# Editing a minibinder against a DUF3168 domain-containing protein

The target is a DUF3168 domain-containing protein from Andreprevotia chitinilytica.

Target sequence: MNRLTELVAMLQAVVGEHVYPEVAPEGTPTPYATWQVISEVPENRLAGGACAWTFRIQVNVWAERFAEARSFADALVNVLPVAWCVSMRSSDRDEETTLYRQVLVLMTLDV

Starting binder sequence: MSEYFKKLFKGMSSEEIFEKVKELLKEKGYKNEKDIERIAKVVVDYFENKEEEIAYAYLYWLFLN

Co-folded model of the target and the binder:
């Protein structure tokens, strides 16, 4: 199973069936999650063994309440395998939908 | 997984893959054309950059969900 498929499975375990790439269909009930690859940072190609391939994946967890979204994000962090790490967390609220979002930027060595 | 999509897209140009991905998204319930085009473009861009496994990952889980 590649890392992206593993990620989808972990997200489904936390938020349920509503997990989508990039953007969810209009009308998707909360809670739902979206994910996207935001960068690929290859291991340094120069000799010297600098770094491994690093994929940065943004995950967004959406819910009607702040505490609800935060709880799902915390649950995801709690179940992450050792191959994944959290490089950043943030939160905001979309004024148009009034939904609360938890943003997680995750890193893994491959996909 | 990737074998399924390789058969599906066999012989298709980037534009044909783009339209096919849009069709699949509509079948999965997407209705907003801007959103459909956003996802389809990401997939095609990965194919054009020879990162097919990432493109397949975007399609695989969407197809299974």
């Amino acid at each position: 199973m590649n890392r992206l498929t593993e990620l989808v499975a972990m997200l489904q375990a936390v938020v349920g069936e509503h997990v989508y790439p990039e953007v969810a269909p209009e009308g998707t009930p909360t809670p739902y999650a979206t994910w996207q690859v935001i960068s690929e940072v290859p291991e340094n190609r120069l000799a010297g063994g600098a770094c491994a391939w690093t994929f940065r994946i943004q995950v967004n967890v959406w819910a009607e309440r702040f505490a609800e979204a935060r709880s799902f994000a915390d649950a995801l962090v709690n179940v992450l395998p050792v191959a994944w790490c959290v490089s950043m967390r943030s939160s905001d609220r979309d004024e148009e939908t009034t939904l609360y979002r938890q943003v997680l930027v995750l890193m893994t060595l491959d996909v | 997984m990737s074998e399924y999509f390789k058969k599906l897209f066999k012989g298709m140009s980037s534009e044909e893959i783009f339209e096919k991905v849009k069709e699949l998204l509509k079948e999965k319930g997407y209705k907003n054309e801007k959103d459909i085009e956003r996802i389809a473009k990401v997939v095609v861009d990965y194919f054009e950059n020879k990162e097919e496994e990432i493109a397949y990952a975007y399609l695989y889980w969407l197809f299974l969900n």

Every structure and binding outcome here is predicted by computer, and none has been measured.

## 1. Y30Q

Y30Q is predicted to be very harmful relative to the starting design, which is the first baseline. Binder Y30 sits in a loop, where it lies against target V23, A24 and P25 and hydrogen bonds to the V23 backbone. With glutamine there, the binder cannot be placed reliably on the target. Glutamine can still form hydrogen bonds, but it probably cannot match the ring's reach and flat surface. The baseline keeps Y30.

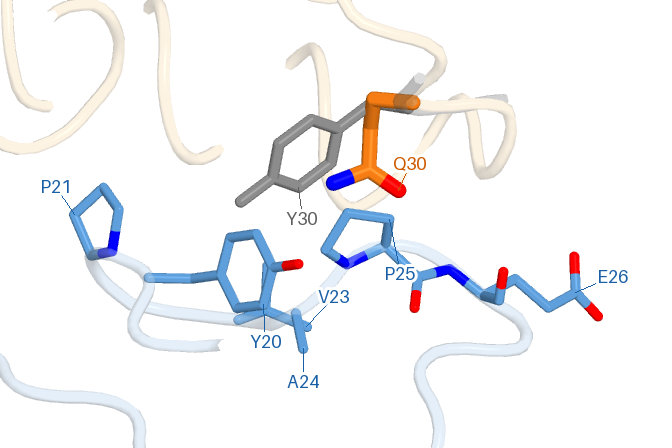
Y30Q laid onto the baseline's pose, with the old side chain in gray, the new one in orange, and target residues including V23, A24 and P25 in blue. Only one of the repeated predictions is pictured each time, with dashes for its possible hydrogen bonds; the text goes by what most predictions agree on, which may be fewer bonds.

## 2. I39V + Y58I

With I39V + Y58I, computed binding goes down. Y58, in binder helix 4, rests on target P21, E22 and W35 and hydrogen bonds to E22 and the V37 backbone. Isoleucine retains only the W35 contact. In helix 3, the shorter V39 just grazes target E22 and V23, which I39 packs against. Binder V42 gains contact with E22, while Y30 loses target A24. Either edit could be responsible, and neither is kept.

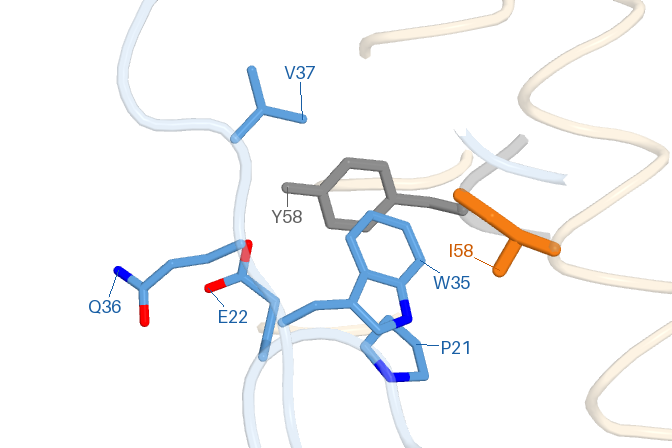
Y58I beside target P21, E22, W35 and V37.

## 3. L62F

L62F is predicted to be harmless, but no real help. Neither leucine nor phenylalanine holds a steady target contact from this helix 4 position, so the ring seems to find nothing to grip. Neighboring binder W61 loses contact with target Y20 at no evident cost. The baseline stands.

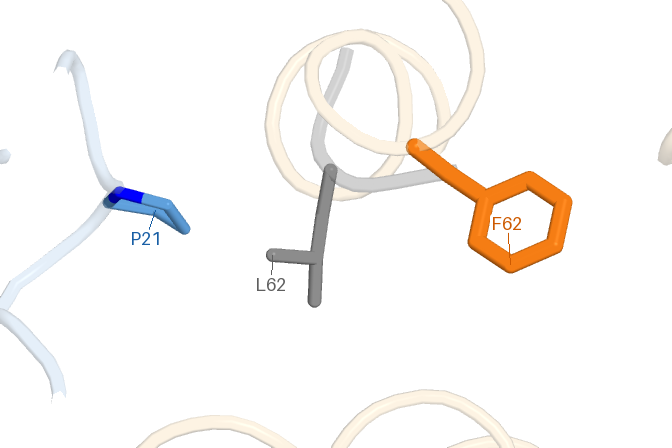
L62F near target P21.

## 4. L24M + W61M

The pair L24M + W61M is expected to reduce affinity. Position 24, in binder helix 2, has no lasting target contact with either side chain. In helix 4, W61 lies on target Y20 and P21, whereas methionine reaches T5, V8 and W35. Binder A57 and Y60 let go of target L4 and T5, although binder R38, V42 and L62 gain contacts. Losing the aromatic ring may matter, but this mixed exchange gives no clear explanation. Both edits are dropped.

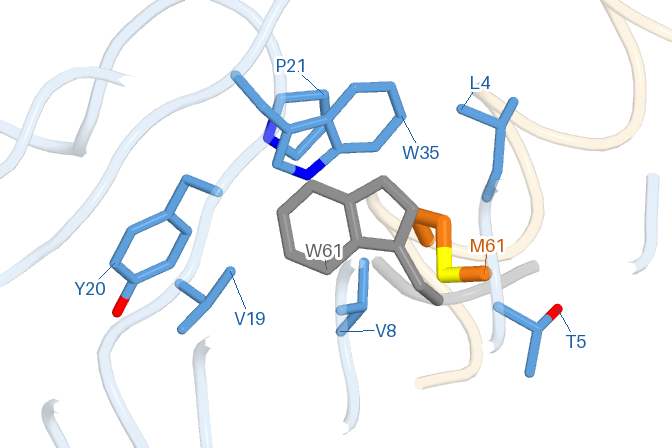
W61M among target T5, V8, Y20, P21 and W35.

## 5. N32K + W61F + L62T

With N32K + W61F + L62T, computed binding goes up. Binder loop residue 32, previously without a steady partner, now forms a salt bridge with target E96. F61 gives up target Y20 but keeps P21 and adds T5, V8 and W35, a largely nonpolar patch that plausibly suits a compact ring. T62 only brushes target Y20 and P21.

The gain comes despite lost contacts at binder I39, A57 and Y60. The charge pair and the ring are both reasonable causes, but neither is tested alone. All three edits enter the baseline.

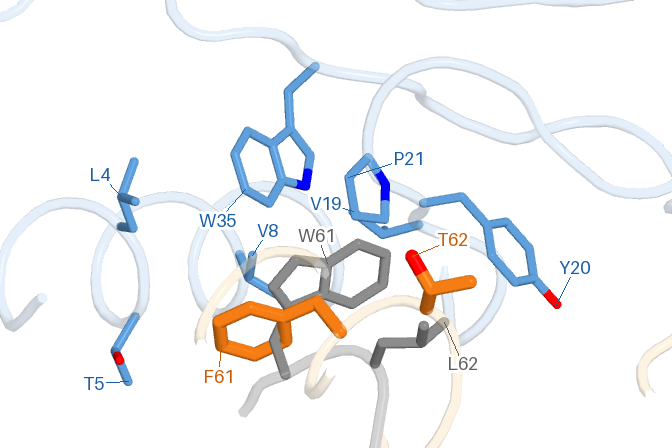
W61F + L62T with target T5, V8, Y20, P21 and W35.

## 6. Y58K

Y58K is expected to reduce affinity sharply. Lysine still lies along target P21 and W35 and makes a salt bridge with E22, but the tyrosine's hydrogen bonds to E22 and the V37 backbone are gone. A complementary charge appears to be a poor trade for a rigid ring with a well-placed hydroxyl. Y58 stays.

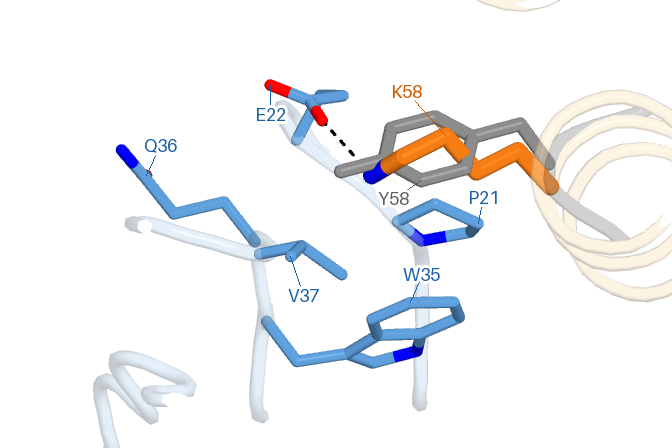
Y58K facing target P21, E22, W35 and V37.

## 7. M1Y + Y30F + F61Y

Together, M1Y + Y30F + F61Y are predicted to be very harmful. Binder F30 preserves the packing on target V23, A24 and P25 but has no hydroxyl for the backbone hydrogen bond. Y61 brings a hydroxyl to a mostly nonpolar patch and loses target T5. At the binder's N terminus, Y1 exchanges contact with the target's own M1 for a light touch on N2 and T5. Either hydroxyl change could be costly, though the effects cannot be separated. None of the edits is retained.

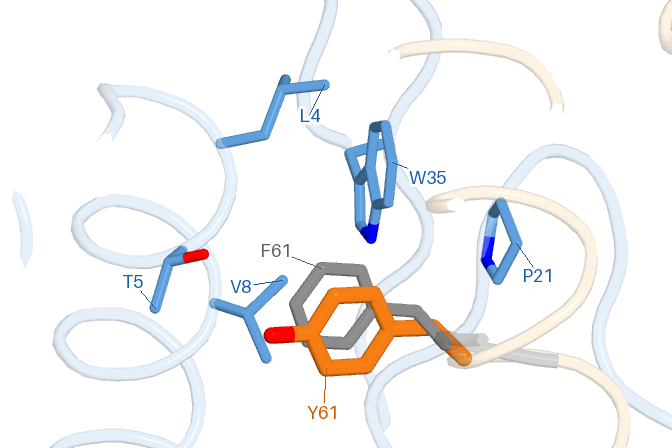
F61Y with target T5, V8, P21 and W35.

## 8. M1S + K50G

M1S + K50G leaves computed binding about level. Serine gives up the contact between binder M1 and target M1, and binder loop position 50 has no stable partner before or after. The N-terminal contact therefore looks dispensable. The baseline is unchanged.

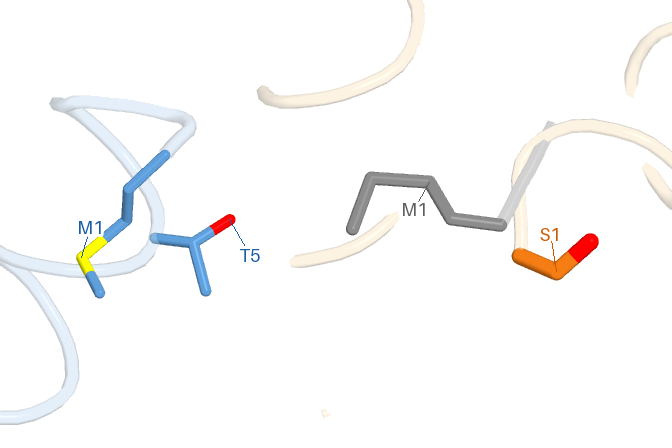
Binder edit M1S near target M1 and T5.

## 9. Y30G

On making Y30G, computed binding goes down steeply. Glycine removes both the ring that covers target V23, A24 and P25 and the hydroxyl that can bond to the backbone, and it may also loosen the binder loop. As with glutamine, no dependable bound arrangement emerges. These two single edits suggest that Y30 is an anchor, and it remains in place.

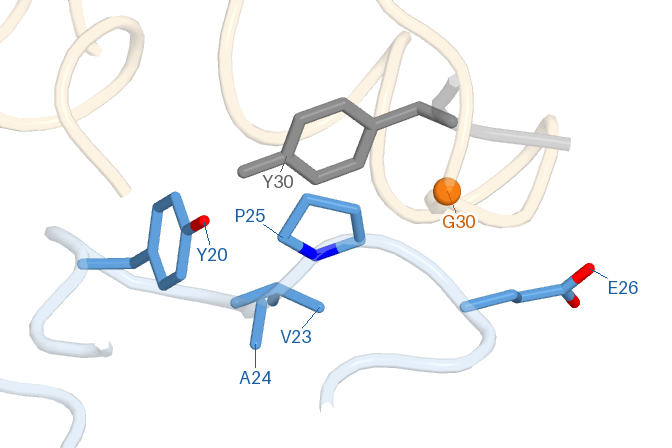
Y30G laid onto the baseline's pose, beside target V23, A24 and P25.

## 10. K32R + E53Q

K32R + E53Q is expected to leave affinity much as it is. Binder R32 forms the same salt bridge with target E96 as lysine does, suggesting that either positive side chain serves. In helix 4, Q53 loses only a glancing contact with target M1. The edits are not carried forward.

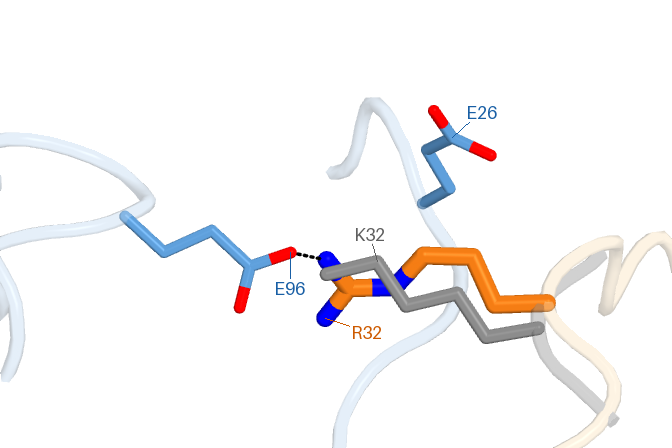
K32R with target E26 and E96.

## 11. E51N + Y58I + T62D

The variant E51N + Y58I + T62D is expected to reduce affinity greatly. In a binder loop, N51 replaces a like-charge approach to target E40 with a hydrogen bond, which looks favorable. However, I58 keeps only target P21 and loses both of the tyrosine's hydrogen bonds. D62 sets a charge against the nonpolar P21, which binder F61 no longer touches, while binder I54 gains target V37.

Given the earlier edits at position 58, losing tyrosine is a likely cause, and it could mask any benefit from N51. The whole set is discarded.

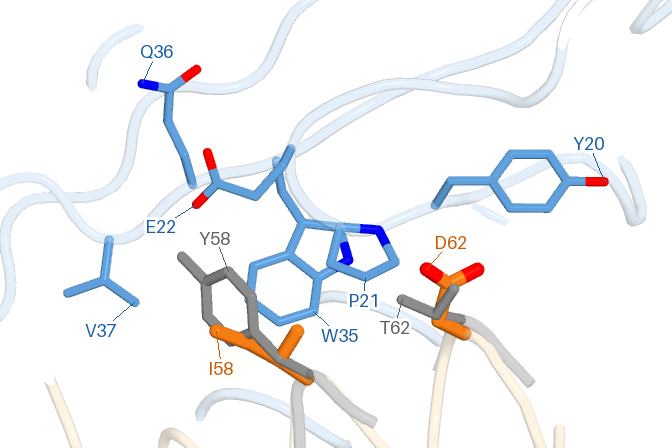
Y58I + T62D beside target Y20, P21, E22, W35 and V37.

## 12. L24M + V42A

L24M + V42A is predicted to be helpful. Binder residue 24 again makes no steady target contact, and shrinking residue 42 in helix 3 lightens its contact with target E22. The contacts do not explain the gain. Alanine might leave E22 more room, or methionine might improve the binder's internal packing. L24M also appears in variant 4, which fares worse, so its own contribution is uncertain. Both edits join the baseline.

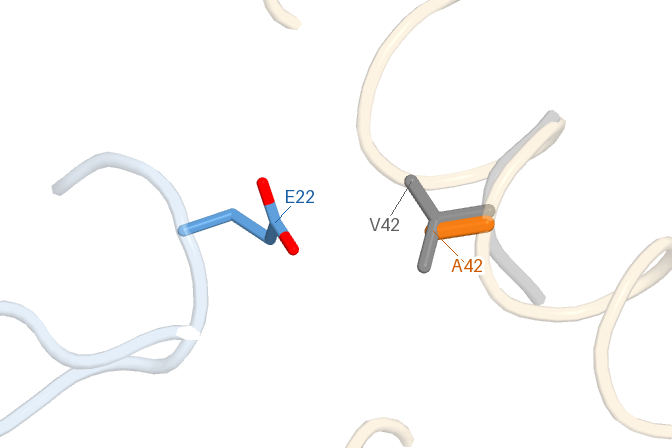
V42A next to target E22.

## 13. K31H + A57F

With K31H + A57F, computed binding goes down a long way. In the binder loop, H31 keeps the contact with target E26 and adds a hydrogen bond. In helix 4, F57 touches target L4, as A57 does in the current baseline.

The losses lie elsewhere: binder R38 loses its hydrogen bond to the target E22 backbone, though it gains V23, and binder I39 and I54 lose target V23 and F55, respectively. The bulky phenylalanine may wedge the surfaces apart, but H31 cannot be ruled out. Neither edit is kept.

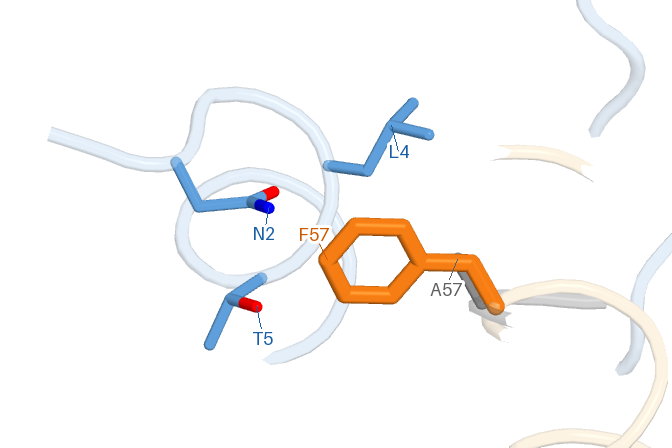
A57F near target N2, L4 and T5.

## 14. Y46F

Y46F is expected to enhance affinity. In binder helix 3, tyrosine only skims target V37, while phenylalanine settles against it. Removing the hydroxyl probably lets the ring approach this nonpolar side chain without burying a polar group. Because the edit is made alone, the gain can be assigned to it, and F46 becomes part of the baseline.

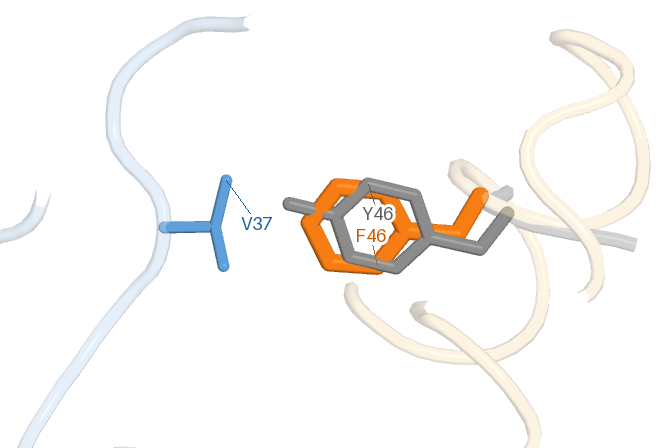
Y46F beside target V37.

## 15. Y58R

Y58R is predicted to be strongly harmful. Arginine contacts target E22 and forms a salt bridge with it, but gives up P21, W35 and both of the tyrosine's hydrogen bonds. Binder R38 also loses its packing on target E22 and its hydrogen bonds to the E22 backbone and Q36, perhaps because the two arginines compete. As with lysine, charge does not seem to replace fit. The baseline keeps tyrosine.

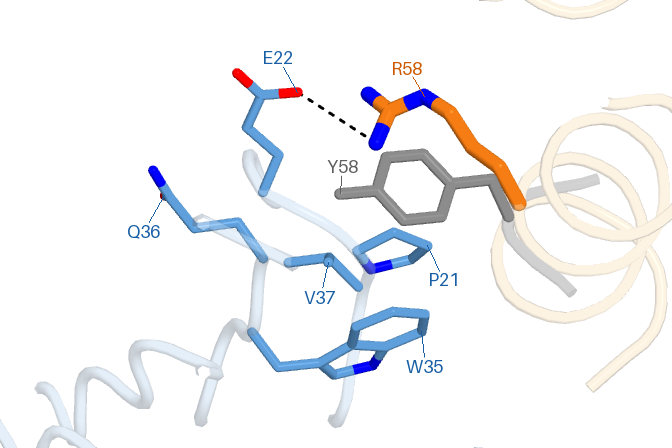
Y58R with target P21, E22, W35 and Q36.

## 16. D35N

After D35N, computed binding hardly moves. In binder helix 3, asparagine preserves the contact with target V23 and adds a hydrogen bond to E26, while binder K34 gains a salt bridge with target E96. Such polar pairs may earn little because water competes for the same groups. D35 stays in the baseline.

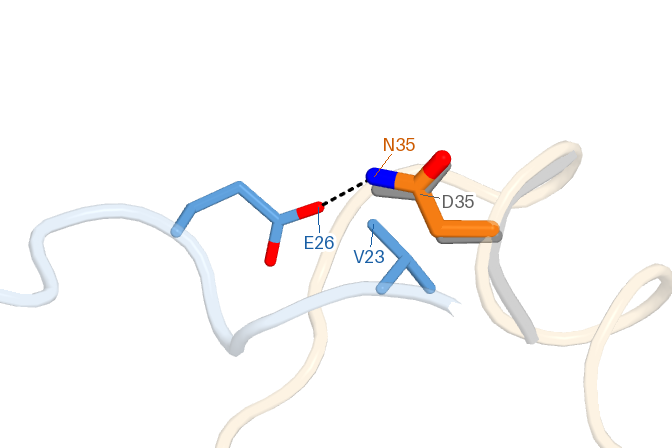
D35N near target V23 and E26.

## 17. Y58F

Y58F is expected to reduce affinity severely. The ring still rests on target P21, E22 and W35, but the hydrogen bonds to E22 and the V37 backbone disappear. Binder R38, I39 and I54 lose contacts as well. Only the hydroxyl has been removed, so this is the clearest sign that its bonds help seat the surrounding interface. The edit is not adopted.

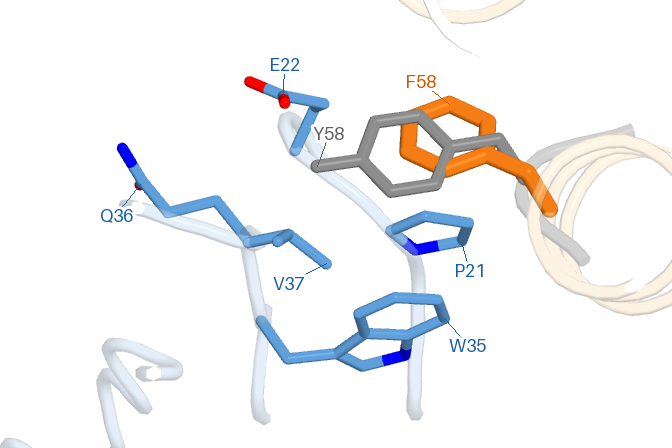
Y58F facing target P21, E22, W35 and V37.

## What this target wants from a binder

The best design is variant 14, which carries L24M + N32K + V42A + Y46F + W61F + L62T. It is predicted to bind far better than the start, and its interface is modelled with confidence.

Final binder sequence: MSEYFKKLFKGMSSEEIFEKVKEMLKEKGYKKEKDIERIAKAVVDFFENKEEEIAYAYLYFTFLN

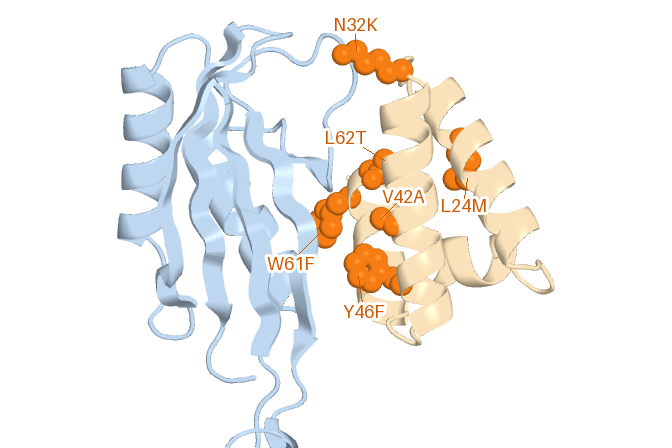
The final complex, with the target in pale blue, the binder in pale orange, and side chains that differ from the start as orange spheres.

Above all, the predictions favor tyrosine at binder positions 30 and 58. Y30 covers target V23 to P25, Y58 lies on target P21, E22 and W35, and each hydrogen bonds to the target backbone. They favor phenylalanine where the partner is mostly nonpolar: F46 against target V37 and, on evidence from combined edits, F61 against target T5, V8, P21 and W35.

Around these rings, the favored design has a positive residue at 32 facing target E96, and R38 engaging target E22 and Q36. Binder I39 and I54 add nonpolar packing, while small alanines at 42 and 57 face target E22 and L4.

The predictions argue against replacing either anchor tyrosine, even when a salt bridge is gained at 58. Less certainly, they disfavor bulk at 57 and methionine or tyrosine at 61. Added polar contacts do not reliably raise computed binding, and the value of a hydroxyl appears to depend on whether the target offers it a partner.